Substitutions in a minibinder against UspA

The target is the universal stress protein UspA from a Clostridiaceae bacterium.

Target sequence: MNTYRSVLVCVTQQKSCERLIKAGAGLKRKDGTLYVIHVTKENWNFVDNHKDGKALEYLYNQAKSHGADLTILNSDKIPETIAQFAQHYEIELIIAGEGPKGSDNLFIKRLSSLLEGTETEIQIIPS

Starting binder sequence: QREFLRELFRIVAKALQKYDNLEITIGPFDDEDGKVVLMFEIIEESEDGDKYSIIDFVIDTDEDEDADYEDLESNREKLLKFAQEFEQ

Modelled complex:
Amino acid sequence: MNTYRSVLVCVTQQKSCERLIKAGAGLKRKDGTLYVIHVTKENWNFVDNHKDGKALEYLYNQAKSHGADLTILNSDKIPETIAQFAQHYEIELIIAGEGPKGSDNLFIKRLSSLLEGTETEIQIIPS
Amino acid sequence: QREFLRELFRIVAKALQKYDNLEITIGPFDDEDGKVVLMFEIIEESEDGDKYSIIDFVIDTDEDEDADYEDLESNREKLLKFAQEFEQ
């Protein structure tokens, strides 16, 4: 069973948040570091544009319960932002979920291209 | 402490809708005494790509909600000041 010293969980939807973070925690070495990142490009839309902060609080509680570092960013360049984060923190494994059919293929292809030649692995967790 | 975090995330949600150049980082941090604390940092990225910390505060671990009233008051003051500058 592969275990990783650094795991980055990419969260785009609240409904998959818990499953993805748990998967990352399970693949991380006991002494490793778990990172959770959410990148949005226009208006906060993680969970139906909740303006009262409940979606952010939920994400924070999920990350905290697993001892993860949480980063939330505004960026129009989502794959580039994640790749830069992964290189900066020397991420060994990136975990992402499947999005709506057809829409996430470009994201994963771009991210894979940006990380080509590095030791960073990408795993897609099916919904 | 829970009421503070709820107000924090409400303000952050508003800031994320109004600005497109914010980065919020939240994670455990070992302080100089070896105590693990939770650090919040809100960073603004300039048009030139430089990053500037707008606000930061440190929260004790969540197992002791009454650990330090002075830290809670300081964090509340920082949050209120940030909200005033943001919500004008």
């Amino acid at each position: 069973m592969n275990t990783y010293r650094s795991v980055l969980v990419c969260v785009t939807q609240q409904k998959s948040c818990e499953r993805l973070i748990k998967a990352g925690a399970g693949l991380k070495r006991k002494d490793g570091t778990l990172y959770v990142i959410h990148v949005t490009k226009e208006n906060w839309n993680f969970v139906d544009n909740h303006k009262d902060g409940k979606a952010l609080e939920y994400l924070y509680n999920q990350a905290k319960s697993h001892g993860a570092d949480l980063t939330i960013l505004n960026s129009d360049k989502i794959p580039e932002t994640i790749a830069q984060f992964a290189q900066h923190y020397e991420i060994e494994l990136i975990i992402a979920g499947e999005g709506p059919k057809g829409s996430d293929n470009l994201f994963i292809k771009r991210l894979s291209s940006l990380l080509e030649g590095t030791e960073t692995e990408i795993q897609i967790i099916p919904s | 402490q829970r009421e503070f975090l709820r107000e924090l995330f409400r303000i952050v949600a508003k800031a994320l809708q109004k600005y497109d150049n914010l980065e919020i980082t939240i994670g455990p941090f070992d302080d100089e005494d070896g105590k693990v604390v939770l650090m919040f940092e809100i960073i603004e990225e300039s048009e030139d790509g430089d990053k500037y910390s707008i606000i930061d505060f440190v929260i004790d671990t969540d197992e002791d909600e009454d650990a330090d009233y002075e830290d809670l008051e300081s964090n509340r003051e920082k949050l209120l000041k940030f909200a005033q500058e943001f919500e004008q």

All structures and effects on binding described here are computed, not measured.

Mutant R6H+F9L+L16H+L22K is predicted to be very harmful relative to the starting binder. In the binder's first helix, R6 forms a salt bridge with target E57, and F9 rests against target G53, L56, E57 and Y60. Binder L16 and L22 make backbone hydrogen bonds with target N74. The mutant has no reliable pose, perhaps because histidine weakens the charge pairing and leucine covers less surface than phenylalanine.

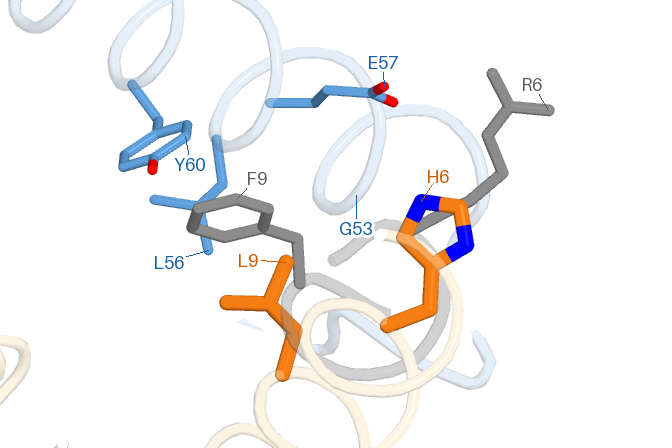
Binder F9L and R6H near target G53, L56, E57 and Y60, with old side chains gray, new ones orange and target residues blue. In every panel, a dashed line is a polar contact in that particular model; the discussion ignores those that don't recur across predictions.

R2M+E23M+T25V+I26W gives a predicted loss, and its placement is uncertain. Binder R2 only grazes target E57, but the other positions lie in the first strand, which pairs with a target strand. There, E23 contacts target T71 and L73, and T25 contacts target T71. Binder I26 shares a backbone hydrogen bond with target L70 and fits against it and Y60, where tryptophan may be too bulky.

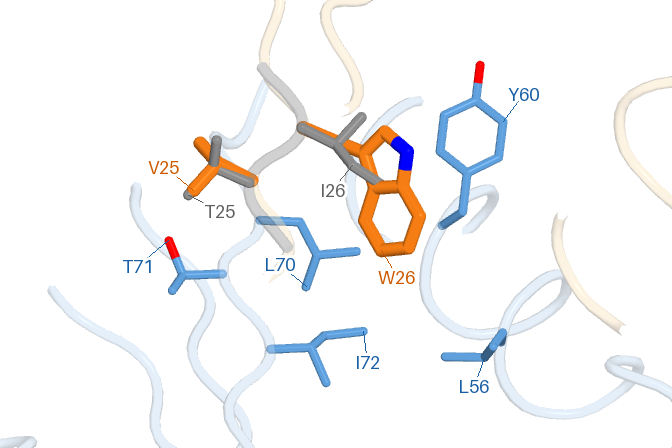
Binder I26W and T25V beside target L56, Y60, L70, T71 and I72.

For F9T+L22F+I24M+F40W, the prediction is a large loss, with no dependable pose. Threonine is too small to span the patch of target helix that binder F9 covers. Binder L22 and I24 pair through their backbones with target N74 and I72, while F40 has no consistent target contact, so larger side chains at these positions might also disturb the binder's own strands.

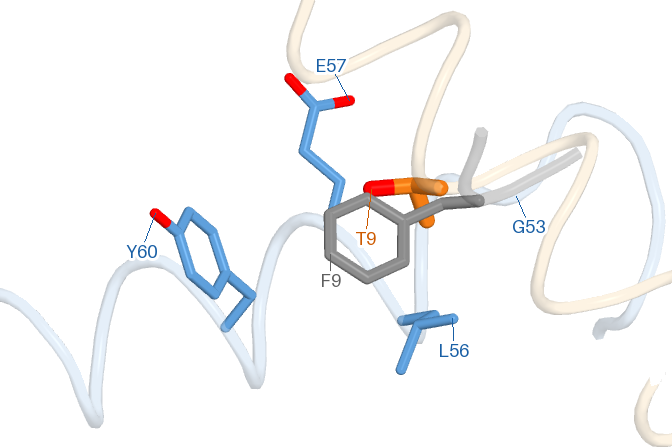
Binder F9T opposite target G53, L56, E57 and Y60.

F9M+R10K+L16K+I26R is predicted to do severe harm, and the complex is poorly defined. Binder R10, which lies against target D52, keeps its charge as lysine. However, the ring at binder position 9 is removed, and two hydrophobic positions become charged. Arginine seems particularly ill suited to the largely nonpolar site that binder I26 occupies between target Y60 and L70.

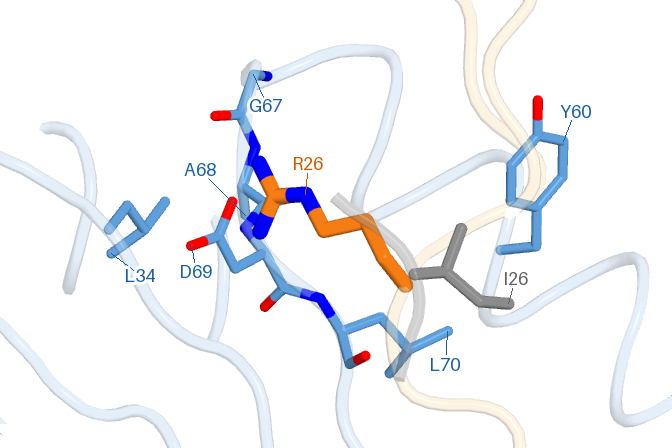
Binder I26R, laid onto the earlier pose, near target Y60, G67, A68, D69 and L70.

A large predicted loss follows from L5K+F9A+L22H+I26F. Binder L5, F9 and I26 all contact target Y60, so this mutant changes the surroundings of that ring from several sides, besides altering the strand at binder L22. No clear pose emerges. Alanine plausibly leaves a cavity, although its effect cannot be separated from the others.

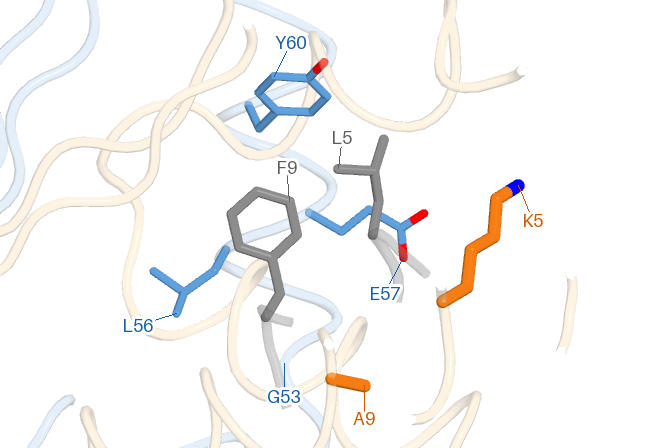
Binder F9A and L5K, laid onto the earlier pose, facing target G53, L56, E57 and Y60.

L16Y+G27N is predicted to be harmful and cannot be placed reliably. Binder L16 makes a backbone hydrogen bond with target N74, and G27, in the first strand, has only marginal contact with target D69. Both replacements add bulk and could cause crowding, but the contacts do not identify a cause.

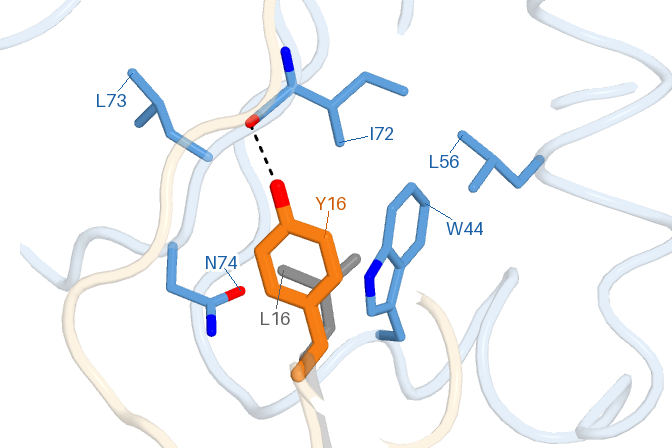
Binder L16Y among target W44, L56, I72, L73 and N74.

R10A+V12T+Y19F+I24V yields a predicted gain and becomes the running best. In the binder helix, A10 still meets target D52, and T12 still meets target L56. Loop residue F19 retains the backbone hydrogen bond with target N74, and strand residue V24 retains the one with target I72. Valine's branched side chain generally suits strands, but these preserved contacts do not explain the gain or single out a substitution.

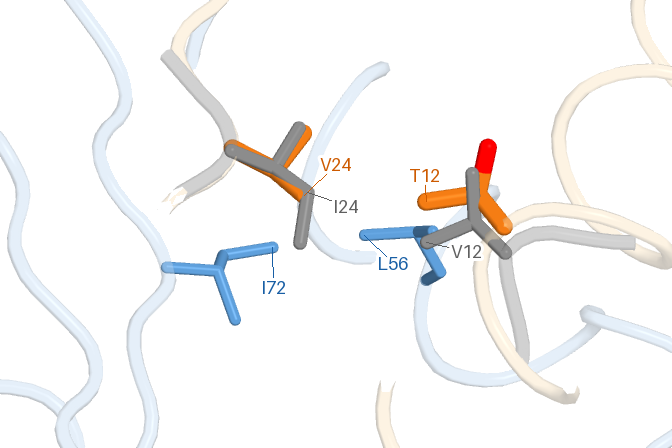
Binder I24V and V12T with target L56 and I72.

On this new background, R6Y+F9K is predicted to be strongly harmful, leaving no trustworthy pose. Binder R6 now only brushes target E57, whereas F9 keeps its broad contact with target G53, L56, E57 and Y60. The loss of the ring is therefore the likelier cause, with lysine bringing a charge toward target L56 and Y60.

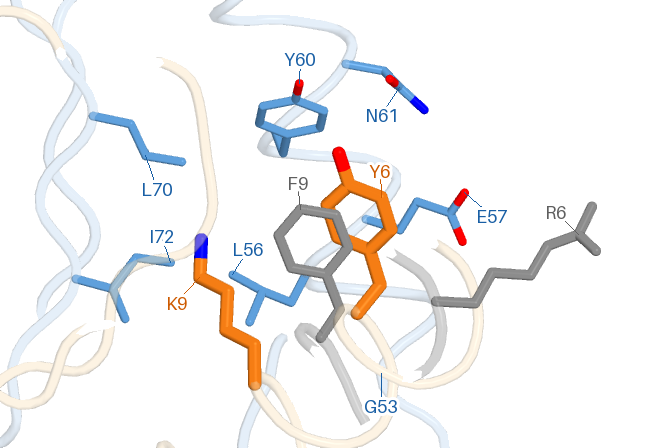
Binder F9K and R6Y, laid onto the earlier pose, near target G53, L56, E57, Y60 and N61.

L5I+F9L+L22Y+L38A also brings a large predicted loss and an unresolved binding mode. Binder L5 and L22 touch the target only lightly in the running best, but L38, in the second strand, lies against target Y60 and K64. Shrinking both F9 and L38 probably strips away much of the binder's hydrophobic cover over the target helix.

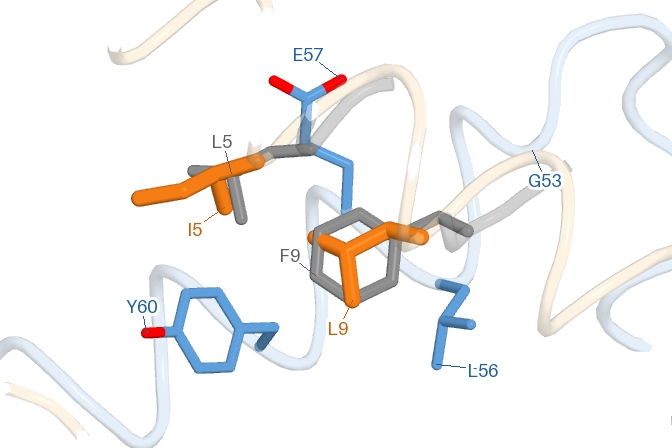
Binder F9L and L5I against target G53, L56, E57 and Y60.

With F9Q+G27M, predicted binding suffers badly, and the pose is again uncertain. Binder G27 makes only glancing contact with target A68 and D69, while glutamine puts a polar amide in place of the F9 ring. Aliphatic, polar and charged replacements of F9 have now all accompanied large predicted losses, suggesting a need for a broad, flat side chain, though none is tested alone.

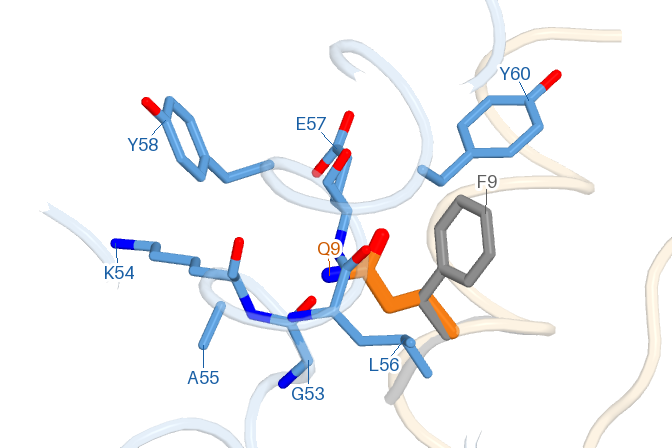
Binder F9Q, laid onto the earlier pose, beside target G53, L56, E57 and Y60.

D20K is predicted to be harmless, with no clear benefit. In the binder loop, D20 scarcely reaches target N74. Lysine contacts that residue and forms salt bridges with target E42 and D76, and binder L16 gains contact with target I72. Exposed salt bridges often contribute little because water competes for the charges, which may apply here. The running best keeps D20.

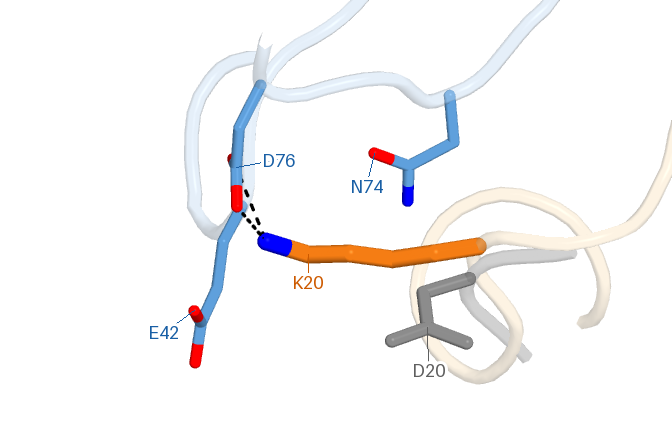
Binder D20K with target E42, N74 and D76.

T25V+G27S produces a large predicted gain and is carried forward. Binder T25 rests on target T71, whereas V25 only skims target L70 and T71. Binder S27 stays in slight contact with target D69, and binder T61 gains a backbone hydrogen bond with target K64. Valine favors strands and serine is less flexible than glycine, so the pair may steady the pairing strand. T25V also appears in an earlier predicted loss, so its value either depends on context or is masked there.

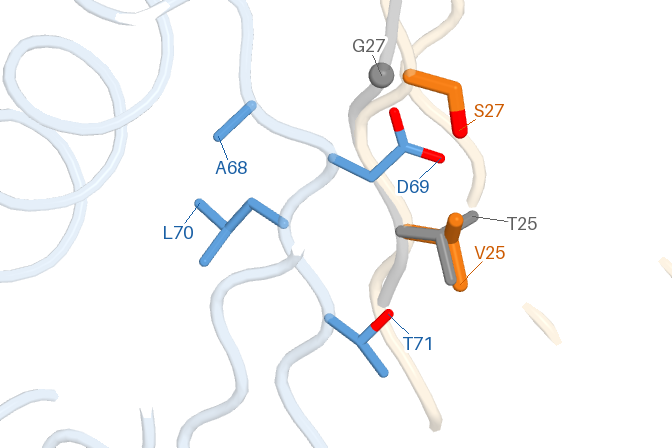
Binder T25V and G27S alongside target A68, D69, L70 and T71.

E87A is predicted to be helpful and joins the running best. Near the binder's C terminus, neither glutamate nor alanine makes a persistent target contact. Elsewhere, binder Q17 loses a contact with target D48, and the bond from binder T61 to target K64 disappears. The contacts do not account for this gain.

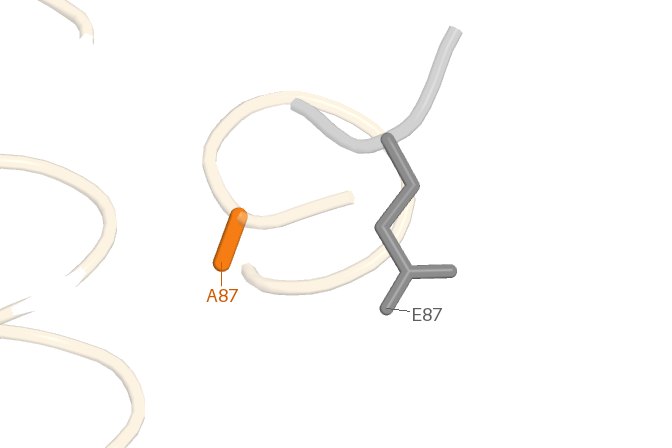
Binder E87A, with the old binder laid onto the new pose and no target residue close enough to draw.

The prediction for A10L+Q17H+V24T+I59F is a heavy loss, without a well-defined complex. Binder Q17 and I59 lie at the fringe, near target W44 and Y60 respectively. Leucine adds bulk where binder A10 meets target D52, and threonine adds a hydroxyl where binder V24 pairs with target I72. Either crowding or added polarity could be responsible.

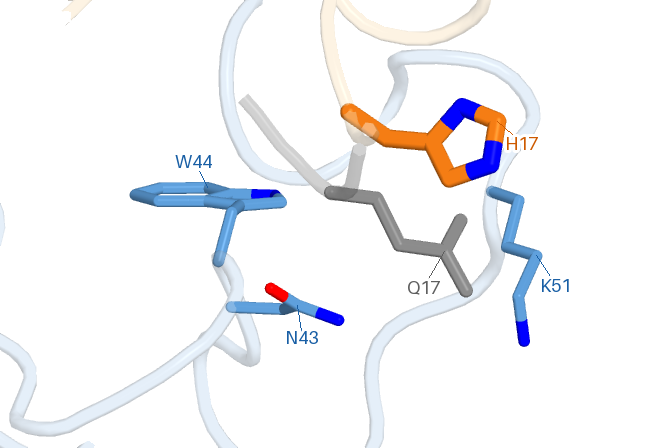
Binder Q17H, laid onto the earlier pose, near target N43, W44 and K51.

L16I leaves predicted binding essentially unchanged and is not retained. In the running best, binder L16 leans on target W44. I16 instead makes a backbone hydrogen bond with target N74, and the bond between binder T61 and target K64 returns. This end of the helix appears to accept either aliphatic side chain.

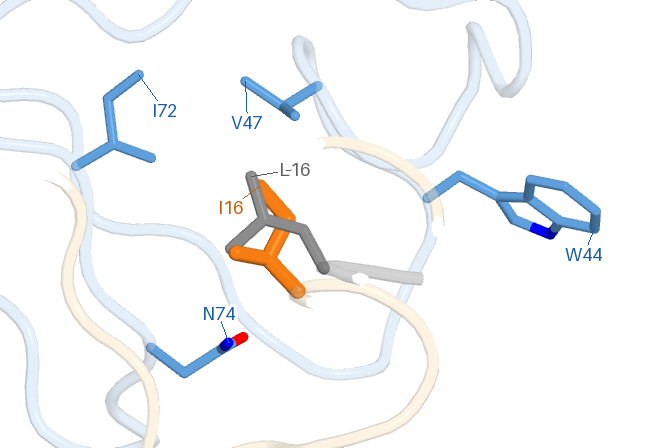
Binder L16I near target W44, V47, I72 and N74.

Q17K+P28A is predicted to be very harmful. Binder Q17 is only just in reach of target W44, while K17 contacts target D48. Binder P28 sits against target D69, and A28 forms a backbone hydrogen bond with it. These new contacts do not explain the loss. Proline's rigid ring may help shape the end of the strand, but the two substitutions are not tested separately.

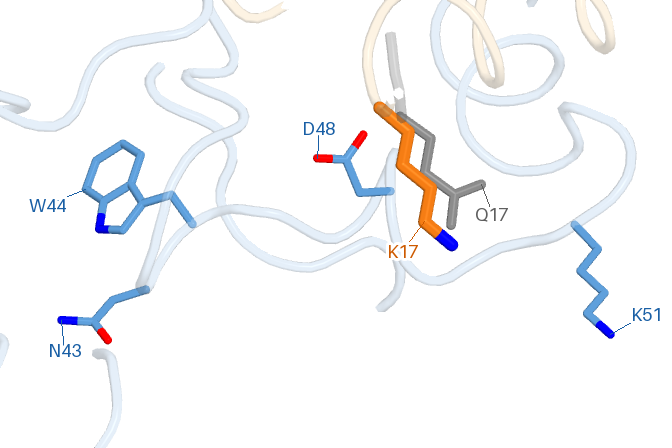
Binder Q17K with target N43, W44, D48 and K51.

The best design overall is R10A+V12T+Y19F+I24V+T25V+G27S+E87A, a large predicted gain over the start with a confidently modelled interface.

Final binder sequence: QREFLRELFAITAKALQKFDNLEVVISPFDDEDGKVVLMFEIIEESEDGDKYSIIDFVIDTDEDEDADYEDLESNREKLLKFAQEFAQ

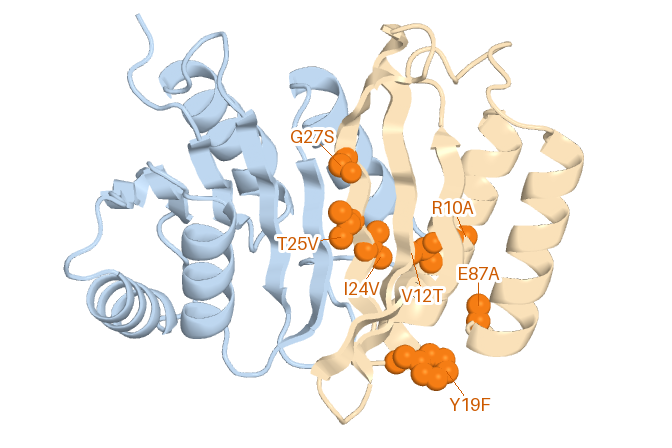
The final complex, with the target pale blue, the binder pale orange and side chains that differ from the start as orange spheres.

The predictions favor a binder that covers the target helix with hydrophobic side chains while pairing with the neighboring target strand. Binder F9 spans target G53, L56, E57 and Y60, with I26 against target Y60 and L70 and L38 against target Y60 and K64. Backbone hydrogen bonds join binder F19, V24 and I26 to target N74, I72 and L70. Around these anchors, the favored binder has small residues at 10 and 12, leucine or isoleucine at 16, valine at 24 and 25, serine at 27 and proline at 28, plus alanine at the distant position 87.

Although most of the evidence comes from combined substitutions, the predictions argue against removing the ring at binder position 9, placing aromatic or charged residues at 26, shrinking L38 or replacing P28. They give no clear reward for extra salt bridges from binder position 20.